Reading a nanobody interface on a bacterial ABC transporter

The surface this nanobody covers is a mostly helical patch on a bacterial ABC transporter, where nonpolar alanine, methionine and valine side chains lie among charged lysine and glutamate. The target sequence may represent just one domain of the protein.

Target: MTNESHEYQVVLEFHGDDAENFDRVIALEMKLEVELLSGEVDGHDVGGGIVNIFIDTRDPKRCFEEAMQIINDMEPKPVEAGYRDFEDEDYIRLLPANDLTPFELK

Starting nanobody: QVQLVESGGGLVQAGGSLRLSCAASGSDISNDVMGWYRQAPGKQRELVAAINYDGRAAYADSVKGRFTLSRDNAKNTVYLQMNSLKPEDTAVYYCNVLEYWDYWGQGTQVTVSS

All structures and outcomes here are computed predictions, and experiments might show something different. Numbering runs sequentially along each chain and does not follow an antibody scheme.

In the starting design, the binder's framework residue Leu47 rests on target Ala27 and Met30, and Val33 in CDR1, the first binding loop, meets target Glu35. In CDR2, Asn52 and Arg56 hydrogen bond to the backbone of target Val34 and Glu33, respectively, while Ala58 lies against target Met30 and Glu33. In CDR3, Leu98 touches target Lys31, and Glu99 forms a salt bridge with that lysine.

The first variant, p.Val33Leu/p.Ala58Glu/p.Tyr59Phe, is expected to be a far weaker binder than the start. It cannot be placed on the target with confidence, so only the old contacts offer clues. Leucine adds bulk against target Glu35, and binder Tyr59, in CDR2, only grazes target Met30. Glutamate at binder position 58 would bring a negative charge beside target Glu33, a plausible source of repulsion, though its effect is not isolated.

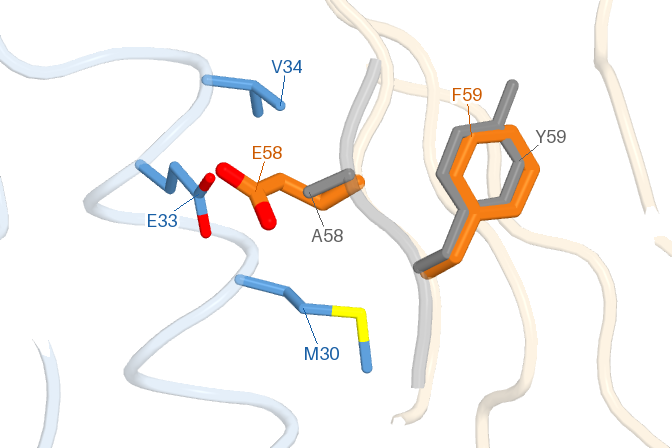
The p.Ala58Glu/p.Tyr59Phe mutations are laid onto the earlier pose, with old side chains gray, new ones orange, and target Met30, Glu33 and Val34 blue. Here and below, any dashes link polar atoms that lie close in one sampled model; a bond that most other predictions lack is treated as absent in the text.

For p.Ala58Ile/p.Leu98Asp, predicted binding is greatly reduced. Again no reliable complex emerges. Isoleucine may be too large for the space alanine occupies against target Met30 and Glu33. Aspartate could in principle pair with target Lys31, but it gives up the nonpolar surface that leucine lays against that residue.

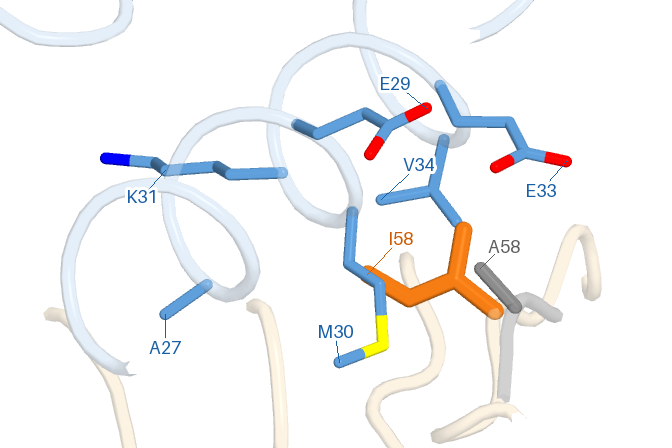
The p.Ala58Ile mutation is overlaid on the earlier pose near target Met30, Glu33 and Val34.

The single mutation p.Leu98Ile leaves predicted binding essentially unchanged. Isoleucine lies against target Lys31 just as leucine does, which fits their equal size and similar chemistry. The starting nanobody remains the best design so far.

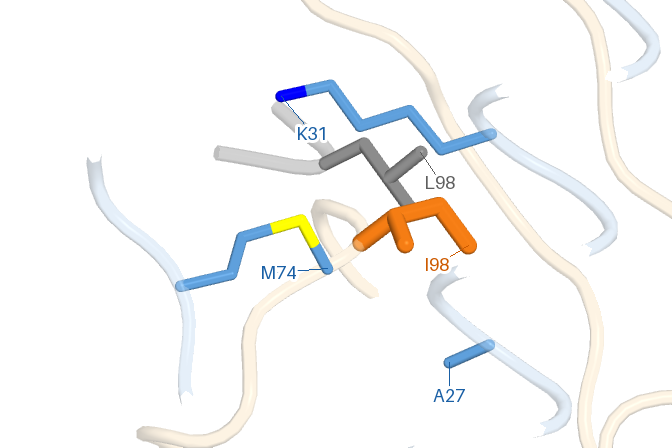
The p.Leu98Ile mutation is shown with target Ala27, Lys31 and Met74.

The variant p.Ala50Leu/p.Ala58Ile/p.Leu98Asn is strongly disfavored by the calculation. Its position on the target is uncertain. Binder Ala50, in CDR2, starts out just brushing target Val34, and enlarging both it and Ala58 may crowd the helix. Asparagine also puts a polar group where leucine meets target Lys31.

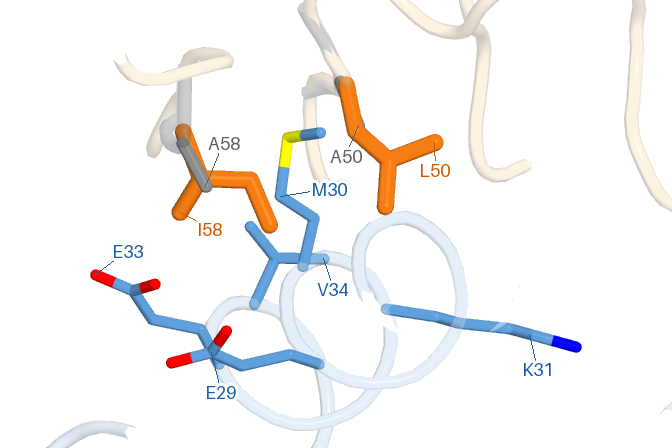
The p.Ala50Leu/p.Ala58Ile mutations are placed on the earlier pose beside target Met30, Glu33 and Val34.

With p.Leu98Arg/p.Glu99Asp, the predicted effect is large and negative. There is no dependable structure to inspect, but both original residues contact target Lys31. Arginine would place a positive charge next to that lysine, and the shorter aspartate may have trouble reaching it to keep the salt bridge.

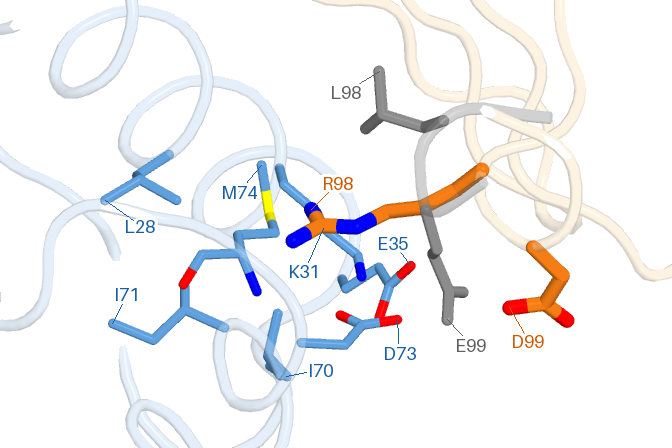
The p.Leu98Arg/p.Glu99Asp mutations are superimposed on the earlier pose near target Lys31, Glu35, Asp73 and Met74.

The CDR3 variant p.Leu98Ile/p.Tyr100Asn/p.Trp101Phe is expected to be a far stronger binder. Whereas Trp101 has no steady contact with the target, Phe101 lies across target Asp23, Arg24 and Ala27. Ile98 reaches target Ala27 as well as Lys31, and framework Gln44 picks up target Ala19. Binder position 100 makes no lasting contact before or after. Since p.Leu98Ile alone is neutral, the gain seems to need at least one of the other mutations, perhaps because the smaller ring settles more easily against the helix. All three are carried forward in the new best design so far.

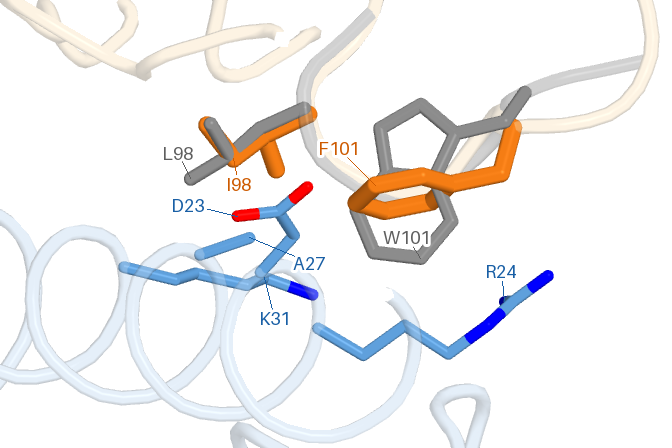
The p.Leu98Ile/p.Trp101Phe mutations appear with target Asp23, Arg24, Ala27 and Lys31, with the old binder laid onto the new pose.

On this background, p.Asn52Asp/p.Tyr59Trp is predicted to weaken binding sharply. Asp52 still touches target Val34 but loses the hydrogen bond to its backbone. An asparagine amide can donate a hydrogen bond to a backbone carbonyl and a charged aspartate cannot, which may explain the result. Trp59, like tyrosine, only skims target Met30, and a contact gained between binder Ala58 and that methionine does not compensate.

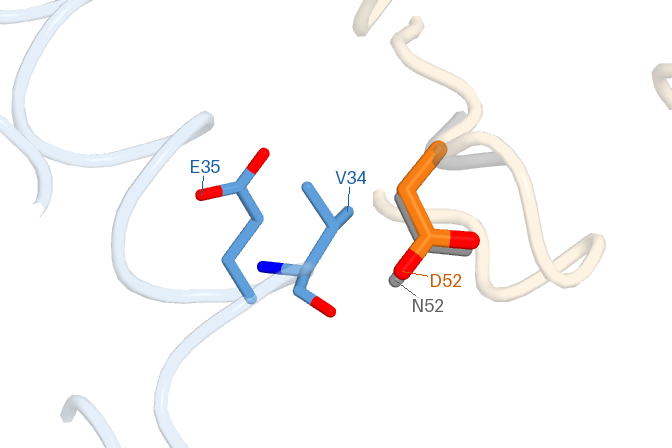
The p.Asn52Asp mutation is shown beside target Val34 and Glu35.

Predicted binding is greatly reduced for p.Ala50Asp/p.Asn52Arg/p.Arg56Asn. No trustworthy placement is found. Binder Ala50 now rests on target Met30, so aspartate would press a charge against a nonpolar side chain. The other mutations replace the residues that hydrogen bond to the backbone of target Val34 and Glu33, and their different lengths probably disrupt that geometry.

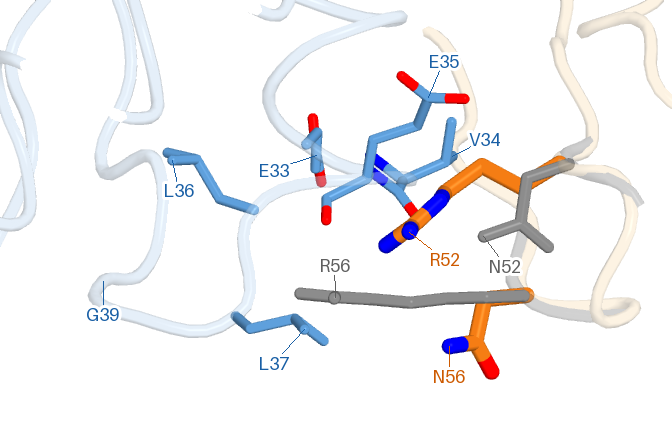
The p.Asn52Arg/p.Arg56Asn mutations are laid onto the earlier pose near target Glu33, Val34, Glu35 and Leu36.

The CDR2 mutation p.Asp54Val is favored by the calculation. Neither side chain touches the target steadily, but binder Asn52 gains a hydrogen bond to target Glu35, and binder Ala58 gains contact with target Met30. The benefit may be indirect: valine could adjust the loop, or removing a negative charge could ease the approach to an acidic target. Val54 joins the best design so far.

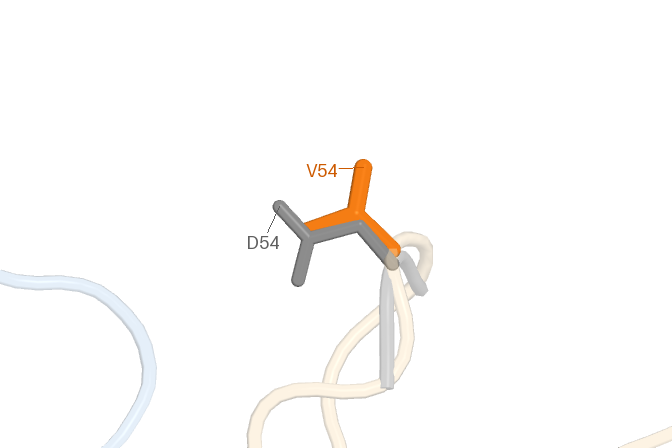
The p.Asp54Val mutation is shown with no target residue near enough to draw.

The variant p.Ala50Ile/p.Ile98Leu is expected to be a weaker binder. Ile50 extends beyond target Met30 to Lys31 and Val34, but binder Val33 loses its contacts with target Lys31, Val34 and Glu35. Leu98 keeps target Lys31 and lets go of Ala27. A larger side chain, it seems, can win contacts at its neighbors' expense.

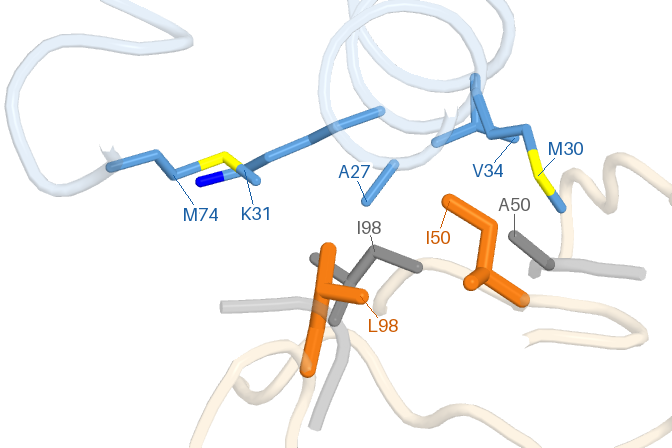
The p.Ala50Ile/p.Ile98Leu mutations are drawn with target Ala27, Met30, Lys31 and Val34.

For p.Met34Ile/p.Tyr53Ser, the predicted effect is positive. Binder position 34, in CDR1, has no steady target contact with either side chain. In CDR2, serine gives up tyrosine's faint touch on target Glu35, and the hydrogen bond from binder Asn52 to that glutamate disappears. The contacts do not explain the gain. Both mutations are kept in the best design so far.

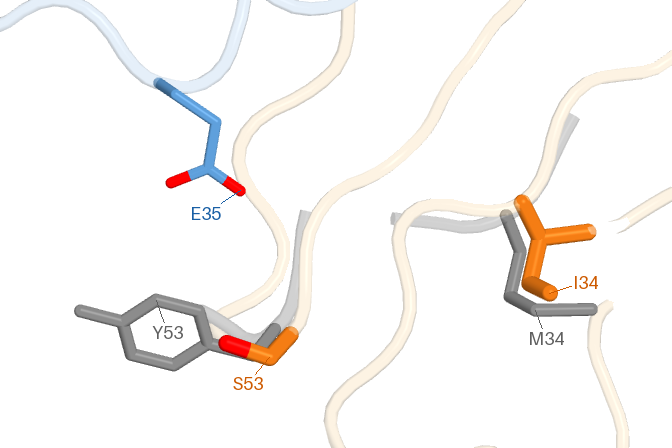
The p.Met34Ile/p.Tyr53Ser mutations are shown with target Glu35.

With p.Tyr59Met, predicted binding stays about the same. Methionine, like tyrosine, makes only glancing contact with target Met30, suggesting that an aromatic ring is not essential here. The mutation is not carried forward.

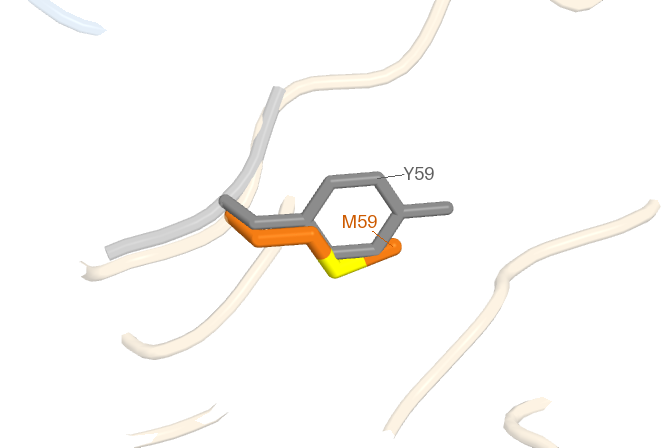
The p.Tyr59Met mutation appears alone, with no target residue close enough to be drawn.

The variant p.Ala50Thr/p.Tyr59Arg/p.Ile98Leu is heavily disfavored by the calculation. Thr50 adds a hydrogen bond to the backbone of target Met30, Asn52 regains its bond to target Glu35, and Arg59 stays at the fringe. However, Leu98 loses target Ala27, Leu47 loses a contact it has by now made with target Ile26, and Phe101 comes away from target Asp23 and Arg24. The added hydrogen bonds apparently cannot make up for looser packing along the helix.

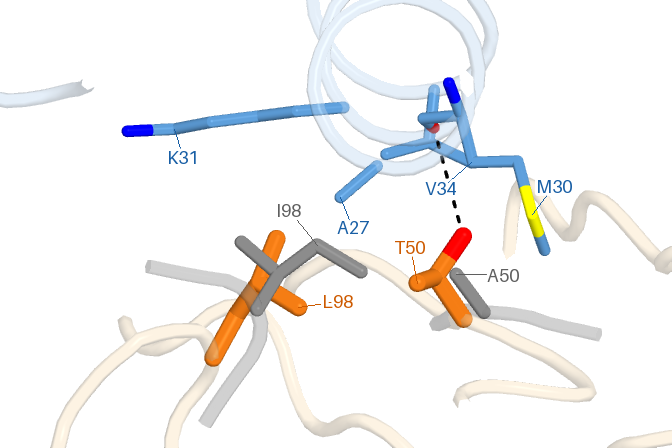
The p.Ala50Thr/p.Ile98Leu mutations are shown near target Ala27, Met30, Lys31 and Val34.

The pair p.Arg56Met/p.Ile98Phe is predicted to weaken binding greatly. In the best design so far, Arg56 hydrogen bonds to the backbone of target Glu33, Val34 and Leu36. Methionine has no equivalent donors and hardly reaches target Val34. Phe98 retains target Lys31 but not Ala27, while binder Val33, Leu47 and Ala50 lose target Val34, Ile26 and Met30, respectively. Both the missing hydrogen bonds and the bulky ring could contribute.

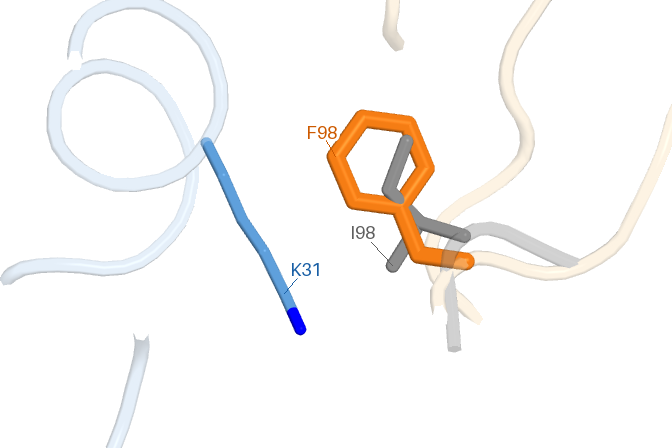
The p.Ile98Phe mutation is shown beside target Lys31, with the old binder overlaid on the new pose.

Restoring three original residues with p.Ile34Met/p.Ile98Leu/p.Phe101Trp has a strongly negative predicted effect. The contacts offer little explanation: Leu98 still meets target Ala27 and Lys31, Trp101 covers target Asp23, Arg24 and Ala27, and binder position 34 remains out of steady contact. Binder Asn52 even regains its bond to target Glu35. Touching the same residues may not mean fitting them equally well.

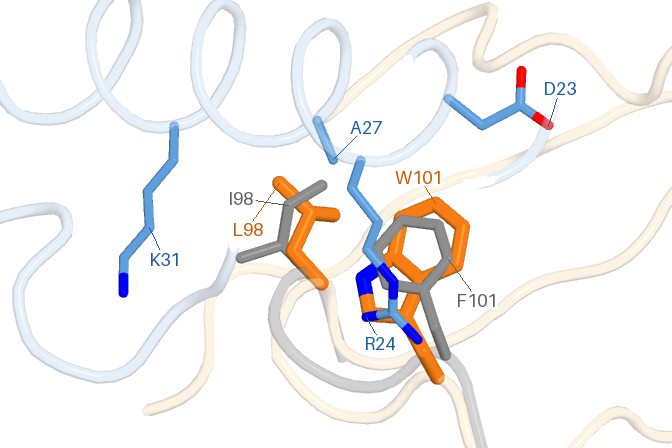
The p.Ile98Leu/p.Phe101Trp mutations are drawn with target Asp23, Arg24, Ala27 and Lys31.

The variant p.Asn52Gln/p.Phe101Trp is expected to be a much weaker binder. It yields no reliable arrangement on the target. Glutamine keeps the amide, but its extra carbon may misalign the hydrogen bond to the backbone of target Val34. Tryptophan may also fit less well than phenylalanine over target Asp23, Arg24 and Ala27, though the two effects cannot be separated.

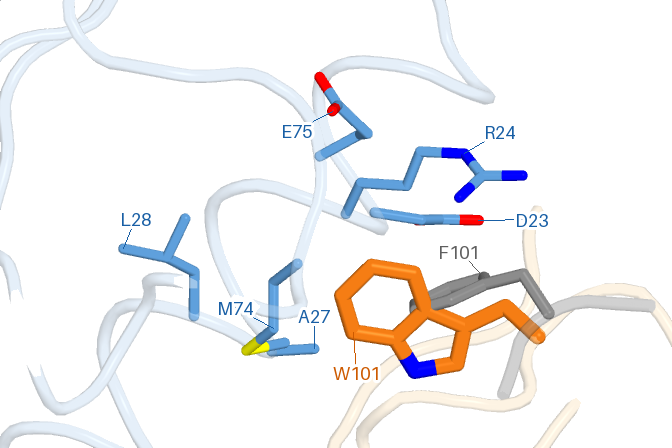
The p.Phe101Trp mutation is laid onto the earlier pose near target Asp23, Arg24 and Ala27.

The best design overall is p.Met34Ile/p.Tyr53Ser/p.Asp54Val/p.Leu98Ile/p.Tyr100Asn/p.Trp101Phe. Its predicted binding is greatly improved over the start, and its interface is modelled with confidence.

Final nanobody: QVQLVESGGGLVQAGGSLRLSCAASGSDISNDVIGWYRQAPGKQRELVAAINSVGRAAYADSVKGRFTLSRDNAKNTVYLQMNSLKPEDTAVYYCNVIENFDYWGQGTQVTVSS

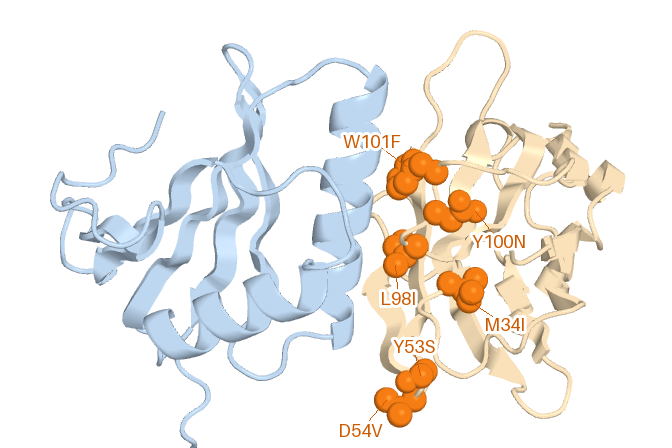
The whole final complex is shown with the target pale blue, the binder pale orange, and side chains that differ from the start as orange spheres.

Against this target, the predictions favor a binder that combines backbone hydrogen bonds at the end of the helix with close nonpolar packing along it. Binder Asn52 and Arg56 supply donors of suitable reach for the backbone of target Glu33, Val34 and Leu36. Binder Val33, Leu47, Ile98 and Phe101 cover the stretch from target Asp23 to Glu35, with a branched aliphatic residue at 98 and a single aromatic ring at 101 as the preferred combination. Small alanines at binder positions 50 and 58 sit against target Met30, and binder Glu99 pairs with target Lys31. Away from direct contact, the calculation favors binder Val54, and Ile34 together with Ser53.

The predictions argue against bulk or charge at binder positions 50 and 58, polar, charged or aromatic residues at 98, tryptophan at 101, and replacement of Asn52 or Arg56. These cautions come from variants with several mutations, so each is an inference. Taken together, they favor keeping the backbone hydrogen bonds and the snug fit along the helix over adding contacts that disturb either.